The target was the UPF0125 protein AYR66_24415 from Oxalobacteraceae.

Target sequence (possibly one domain of the protein): MADIRVQVCYARPGLQFLREMKVEEGATIRAAVESSGVLQEAPEIDIGQCRVGIFGKLKELDTLLHERDRIEIYRPLVADPKESRRKRAEKKGELKNR

Starting nanobody, numbered sequentially along the chain: QLQLVESGGGLVQAGGSLRLSCTASGSSDTMGWFRQGPGKEREFVAYIWWSDGDTYYADSVKGRFTISRDNAKNTLYLQMNSLKSEDTAVYYCAAMNLADGIEYVWGKGTRVTVSS

The predicted pose of the binder on its target:
């Protein structure tokens, strides 16, 4: 039973995760993501909510993988829109005070 | 902002060869070629890491296409040999960056038509 080579990547400020790994032929995106260590490195990822893709194209977690697929995990949505607006306002005010 | 400009497309007979070029205005973590055939979704063709030159190919082009780069010119190439009618598509150069997120920058595309 052949293994295939795939990559899992995720990026945000302060973290650029890229890992090449072997998975069984017929593995899903979900299986590769769960075994890659990315969820431990980036605890903000909720696999039940995250958007994933292969070479820039959105895919379902149940999508079967092929040799040399690169799985892309896109940054999660901000959990609190009020907090995001506040952070932008604080950053803008910080720039003014310089 | 990173800009990508493709060239080298055209009309070629089946079995022929063509070389595509993509000139980048700056460097990127990875660059590759994608294509979109008539009535099809855009699909991966070939891919290269800019930092170490590791390459990947779609099964449909493996052994026929070769991706390469010229660092001095910031130029990505796709050598296409043994062309088939199913290779007819608009070919796009793309760059992916792992910075503040995963981000793709696309060229405008260059048309390749393979006549039988």
């Amino acid at each position: 039973m052949a293994d295939i080579r795939v990559q899992v990547c995720y990026a945000r400020p302060g973290l650029q995760f890229l890992r090449e790994m072997k998975v069984e032929e017929g593995a899903t995106i979900r299986a590769a993501v769960e075994s890659s260590g990315v969820l431990q490195e980036a605890p903000e990822i909720d696999i039940g909510q995250c958007r994933v893709g292969i070479f820039g194209k959105l895919k379902e977690l149940d999508t079967l993988l092929h040799e040399r697929d690169r799985i892309e995990i896109y940054r999660p949505l901000v959990a609190d829109p009020k907090e995001s607006r506040r952070k932008r306002a604080e950053k803008k005010g910080e720039l003014k005070n310089r | 902002q990173l800009q990508l400009v493709e060239s080298g497309g055209g009309l070629v007979q089946a079995g022929g060869s063509l070389r595509l070029s993509c000139t980048a205005s700056g460097s990127s973590d990875t660059m590759g070629w994608f294509r979109q055939g008539p009535g099809k979704e855009r699909e991966f063709v070939a891919y290269i890491w800019w930092s170490d030159g590791d390459t990947y190919y779609a099964d449909s082009v493996k052994g026929r296409f070769t991706i390469s780069r010229d660092n001095a010119k910031n130029t990505l190439y796709l050598q296409m040999n043994s062309l088939k009618s199913e290779d007819t598509a608009v070919y796009y150069c793309a760059a992916m960056n792992l910075a503040d997120g995963i981000e793709y920058v696309w060229g405008k595309g260059t048309r390749v038509t393979v006549s039988s």

All structures and binding changes here come from a prediction model's assessment of each variant's interface, not from measurement.

## Step 1: T30W/T55D

The double mutation T30W/T55D made the nanobody less likely to bind, by the model. Binder T30 had only grazed target R70, and binder T55 had no consistent partner. The variant could not be placed reliably, so its contacts offered no explanation. The starting design remained the current lead.

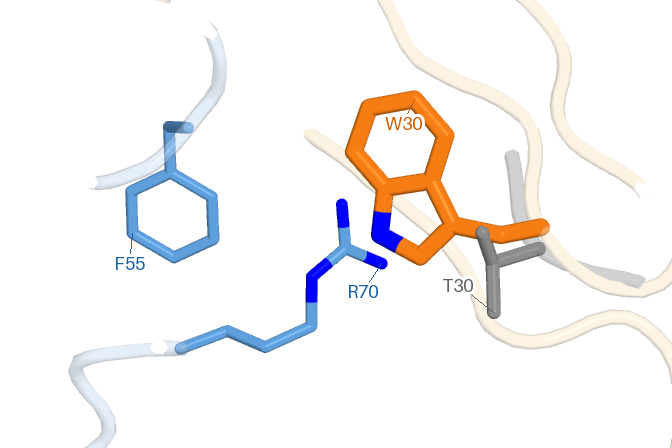
T30W beside target F55 and R70, with the old side chain in gray, the new one in orange and target residues in blue. In every panel, a dashed line is a polar contact in that particular model; the text follows the consensus of the predictions, so the two can differ.

## Step 2: T30W/W49E

T30W/W49E left predicted binding about the same and was not kept. The new tryptophan lay against target F55 and R70, while binder Y47 lost its contact with R70. At position 49, a ring resting on target L18 gave way to a glutamate that just reached target Q7. A gain at one site may have offset a loss at the other.

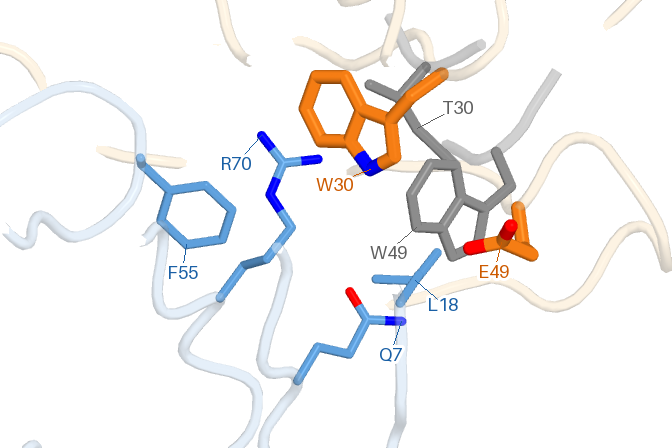
T30W and W49E with target Q7, L18, F55 and R70.

## Step 3: L98F

With L98F, the predicted stability of the complex was essentially unchanged. Like leucine, phenylalanine sat against target A11 and Q16. The binder shifted, however: its T30 gained a hydrogen bond to target R70, and its W49 moved from target L18 to E20 and R68. The rearrangement brought no net benefit, and the current lead stood.

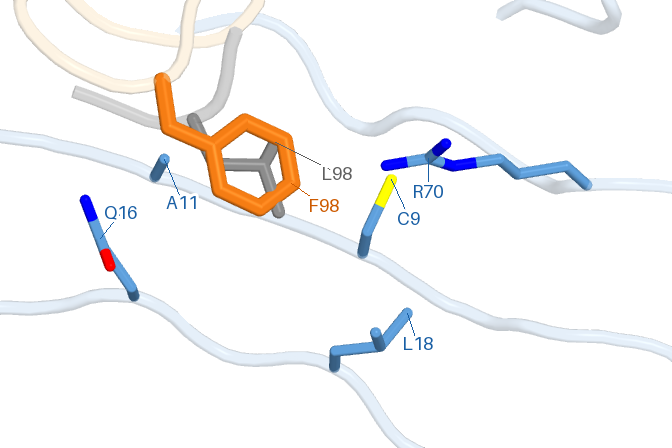
L98F among target C9, A11, Q16 and L18.

## Step 4: I102N

I102N was predicted to destabilize the complex and was dropped. Binder I102 had covered C9, E72 and Y74 on the target's strands, and with asparagine the model found no dependable binding arrangement. The two side chains are similar in size, so polarity was the likely problem: an amide is costly to bury without hydrogen-bond partners.

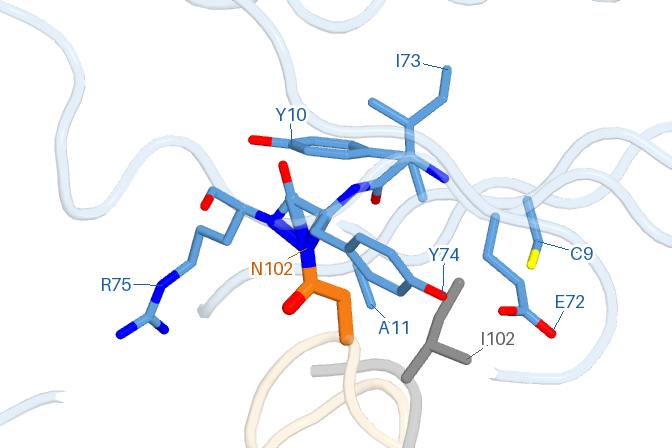
I102N and its target neighbors, including C9, E72 and Y74.

## Step 5: T30W/N97W

T30W/N97W made the design far more likely to bind, by the model, and became the current lead. Where threonine had scarcely reached target R70, W30 packed against both F55 and R70, again at the expense of binder Y47's contact with R70. A broad indole ring plausibly suits this site, since it can lie against both an aromatic ring and an arginine's flat guanidinium group.

Binder position 97 made no lasting target contact before or after. This step alone could not divide the credit between the two mutations.

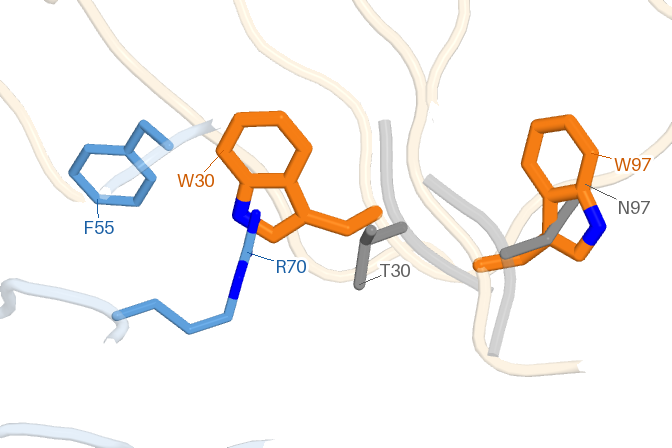
T30W and N97W, shown with target F55 and R70.

## Step 6: Y104K

Made on the new lead, Y104K was predicted to destabilize the complex greatly. Binder Y104 had nestled against target F55, G56 and E72 while hydrogen bonding to R70 and E72. Lysine might in principle pair with E72, but no reliable pose emerged. A flexible, charged chain probably could not replace both the ring and its hydroxyl, and tyrosine stayed.

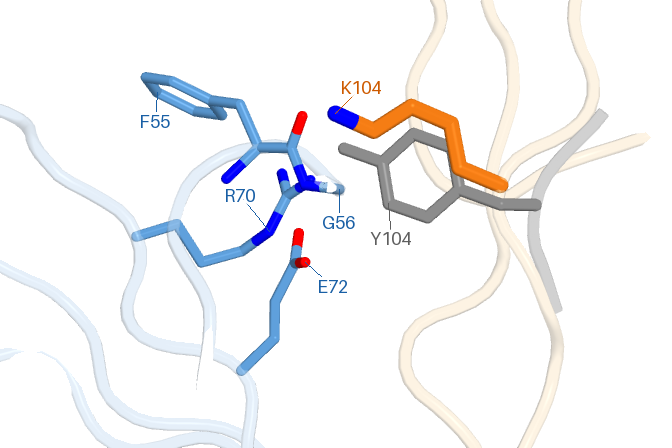
Y104K overlaid on the earlier pose, with target F55, G56, R70 and E72.

## Step 7: Y47N/Y104W

The model rated Y47N/Y104W much less likely to bind, and both tyrosines were retained. In the current lead, binder Y47 touched target F55 and hydrogen bonded to target R68. Asparagine removed that ring, while tryptophan at 104 added bulk and lacked the hydroxyl. Either change could have been responsible, and the variant's placement was too uncertain to tell.

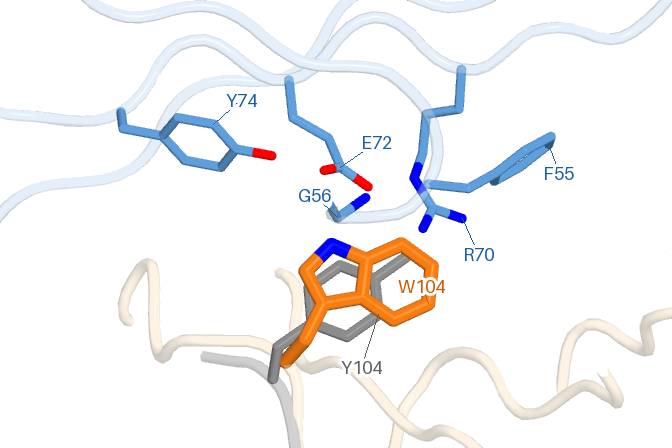
Y104W superimposed on the earlier pose, near target F55, G56, R70, E72 and Y74.

## Step 8: L98F/I102G

A large predicted destabilization followed L98F/I102G, which was discarded. In the current lead, binder L98 lay on target C9, A11 and Q16, and binder I102 on target C9, E72 and Y74. The variant had no well-defined pose. Since L98F alone had been tolerated in the starting design and I102N had not, removing the isoleucine side chain was the likelier cause.

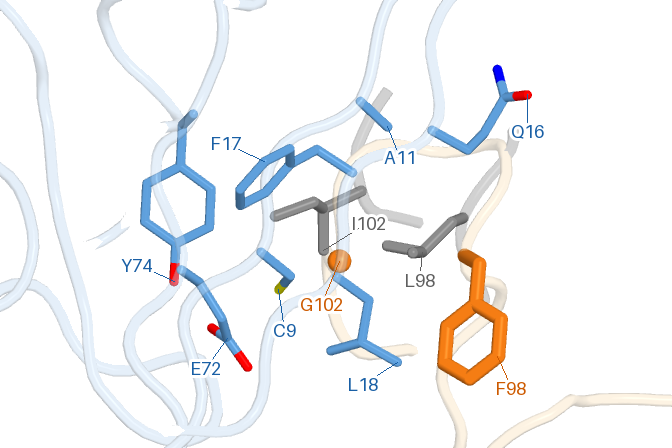
L98F and I102G on the earlier pose, with target C9, A11, Q16, E72 and Y74.

## Step 9: W30I/M96W

W30I/M96W left the nanobody far less likely to bind, by the model, and was not carried forward. Binder W30 and M96 had both leaned on target R70, with W30 also reaching F55. The model could not settle on a placement for the variant. Isoleucine may have been too short to span that patch, or tryptophan too bulky for position 96.

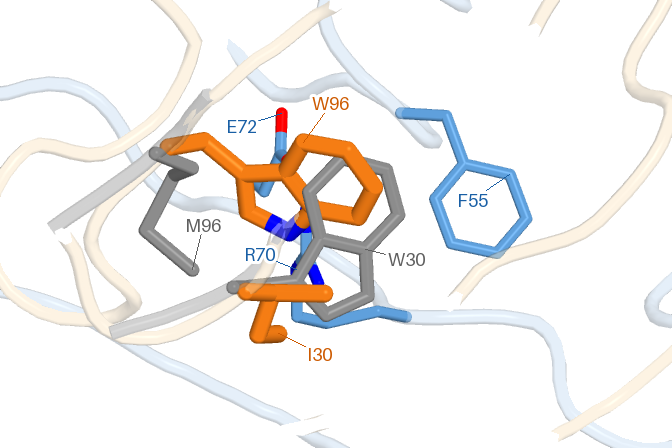
W30I and M96W laid over the earlier pose, beside target F55, R70 and E72.

## Step 10: Y47D/L98T

Y47D/L98T was predicted to destabilize the complex severely, so the current lead was kept. Binder D47 formed a salt bridge with target R70, replacing tyrosine's contact with F55 and hydrogen bond to R68. Binder T98 still touched target A11 and made hydrogen bonds to Q16, but no longer covered C9. Binder A99 also lost its backbone hydrogen bond to Q16.

The new polar interactions apparently did not repay these losses. Such bonds compete with water, so they often contribute less than a structure suggests.

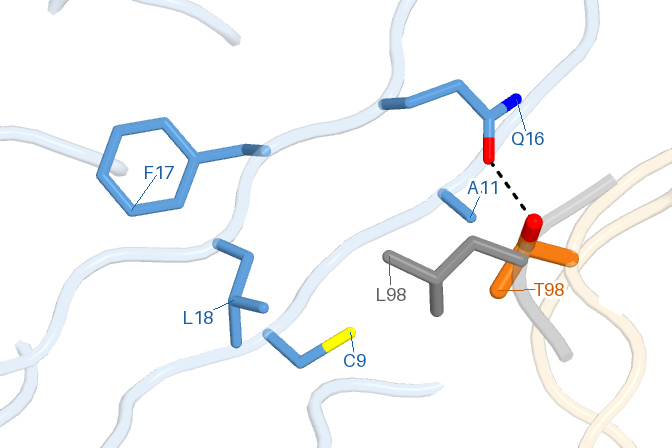
L98T with target C9, A11, Q16, F17 and L18.

## Step 11: M96Q

On its own, M96Q made binding much less likely in the model and was rejected. Binder M96 had rested against target R70, whereas the glutamine variant yielded no trustworthy pose. Glutamine is about as long as methionine, which suggested that nonpolar character mattered here, even beside a charged target residue.

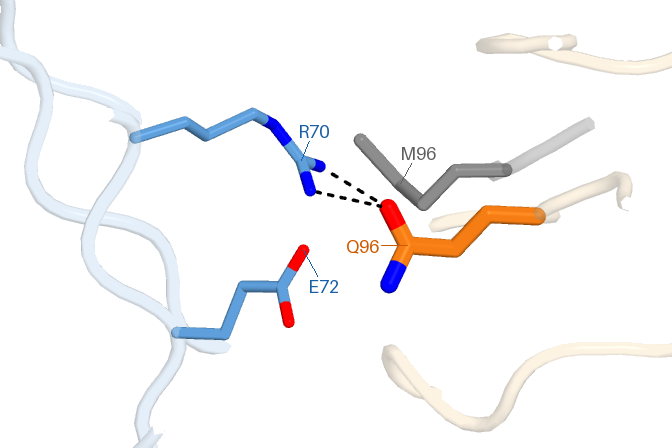
M96Q next to target R70 and E72.

## Step 12: D100L

For D100L, the prediction was a strongly destabilized complex, and aspartate was retained. Binder D100 had contacted target P13 and made a backbone hydrogen bond to target R75. With leucine, the binder's position became uncertain. Aspartate may have supported the shape of the binder loop or complemented the nearby target arginines, roles for which leucine is poorly suited.

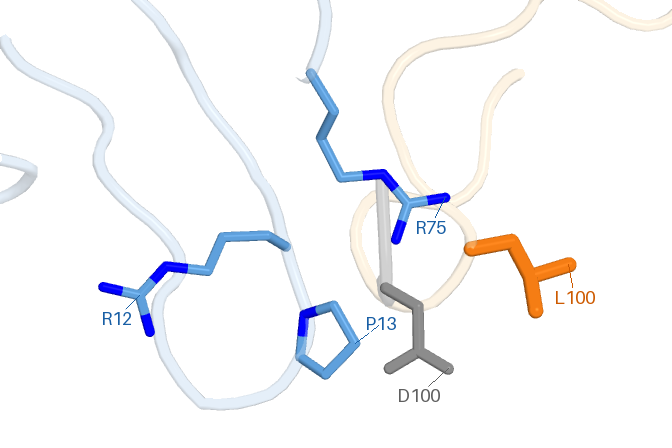
D100L near target R12, P13 and R75.

## Step 13: T55D

T55D was predicted to stabilize the complex, and it joined W30 and W97 in the current lead. Both threonine and aspartate merely brushed target R68, so direct contacts did not explain the gain. Longer-range attraction to that arginine was one possibility. The same mutation had been part of the unfavorable pair in step 1, which lacked W97, suggesting that its effect depended on the rest of the binder.

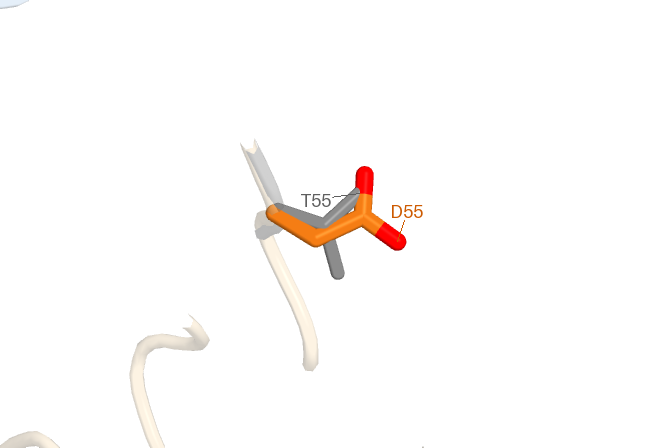
T55D with the two designs superimposed and no target residue close enough to be drawn.

## Step 14: Y104R

By the model, Y104R was far less likely to bind than the current lead, and it was set aside. Binder Y104 still met target F55, G56 and E72, with hydrogen bonds to R70, E72 and now the G56 backbone. Arginine offers a flat group and hydrogen-bond donors, yet the variant could not be positioned with confidence. As with lysine and tryptophan, the likely problem was losing tyrosine's particular combination of ring and hydroxyl.

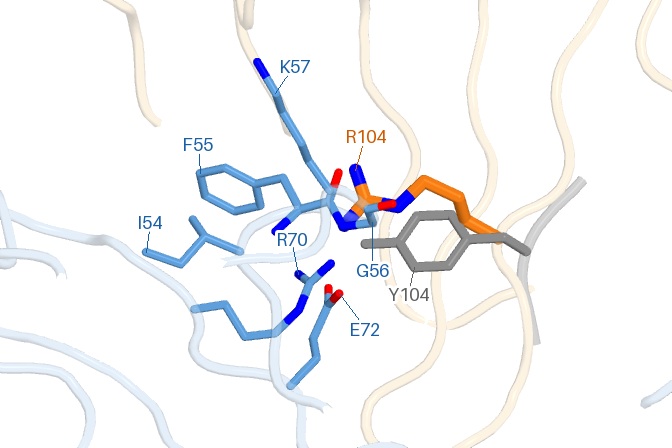
Y104R overlaid on the earlier pose, among target F55, G56, K57, R70 and E72.

## Step 15: W30T

The reversion W30T was predicted to destabilize the complex sharply, so tryptophan stayed. Threonine hydrogen bonded to target R70 but gave up the packing against F55 and R70. Two other hydrogen bonds disappeared, from binder Y47 to target R68 and from binder Y104 to the target G56 backbone. This single mutation isolated the importance of W30, which perhaps also steadied the neighboring contacts.

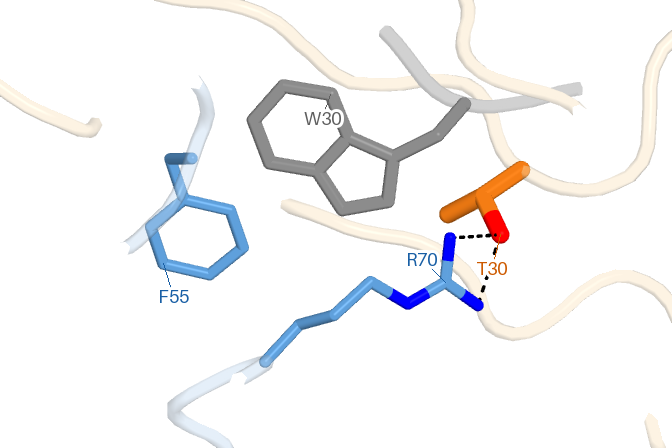
W30T beside target F55 and R70.

## Step 16: W97N/L98F

W97N/L98F was much less likely to bind, according to the model, and was not adopted. Binder W97 had no regular target partner, binder L98 lay against target A11 and Q16, and the variant lacked a reliable pose. The neutral result for L98F in step 3 pointed toward the loss of W97, which might shape the binder loop. That remained an inference, because phenylalanine could have behaved differently in this background.

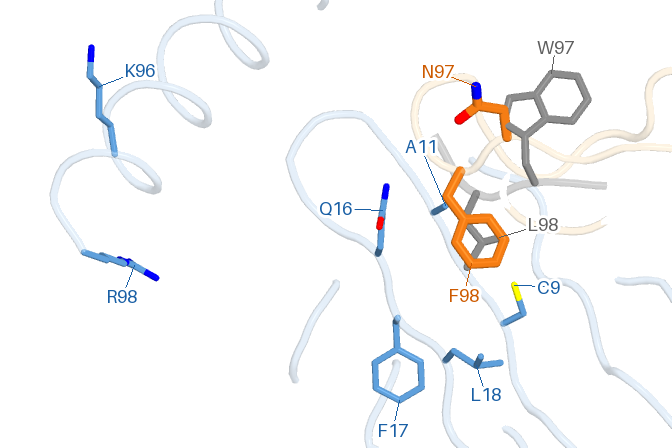
W97N and L98F with target residues including C9, A11, Q16 and L18.

## Step 17: S27P

S27P made no appreciable difference to predicted binding, and the current lead was unchanged. Neither serine nor proline at this binder position engaged the target consistently. Proline restricts the backbone, but the restriction seemed neither to help nor to hinder here.

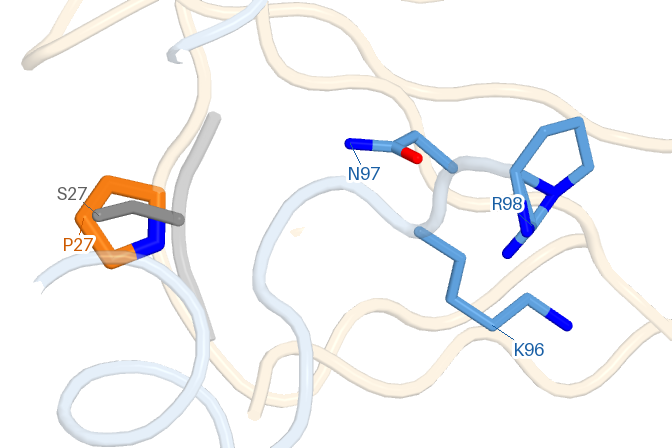
S27P with target K96, N97 and R98.

## The final design and what the target wants

The best design was the one from step 13, carrying T30W/T55D/N97W. By the model it was far more likely to bind than the starting nanobody, although its interface was predicted with only moderate confidence.

Final sequence: QLQLVESGGGLVQAGGSLRLSCTASGSSDWMGWFRQGPGKEREFVAYIWWSDGDDYYADSVKGRFTISRDNAKNTLYLQMNSLKSEDTAVYYCAAMWLADGIEYVWGKGTRVTVSS

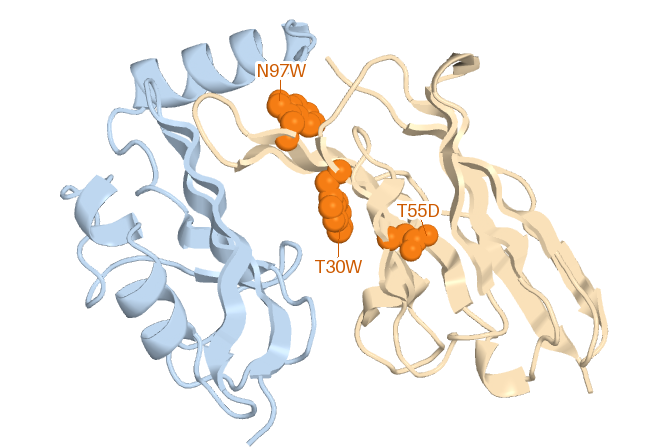
The final complex, with the target in pale blue, the binder in pale orange and the T30W/T55D/N97W side chains as orange spheres.

The predictions favored aromatic side chains around target F55, supplied by binder W30, F34, F44, Y47 and Y104. The evidence was strongest for tryptophan at 30, spanning target F55 and R70, and tyrosine at 104, combining packing with hydrogen bonds to target G56, R70 and E72. Nonpolar side chains were preferred nearby: binder M96 against target R70, I102 over target C9, E72 and Y74, and probably L98 against target A11 and Q16.

Elsewhere on the binder, the model favored aspartate at 100 and 55, and probably tryptophan at 97, although direct contacts explained neither of the last two. Salt bridges from binder E41 to target K57 and from binder D54 to target R68 were present but untested, as were the contacts of binder F34 and F44.

The predictions argued against a positive charge at binder position 104, polar amides at 96 or 102, leucine at 100 and a small side chain at 30. Less directly, they also discouraged trading the packing at 47 and 98 for short polar side chains, even when those formed new bonds.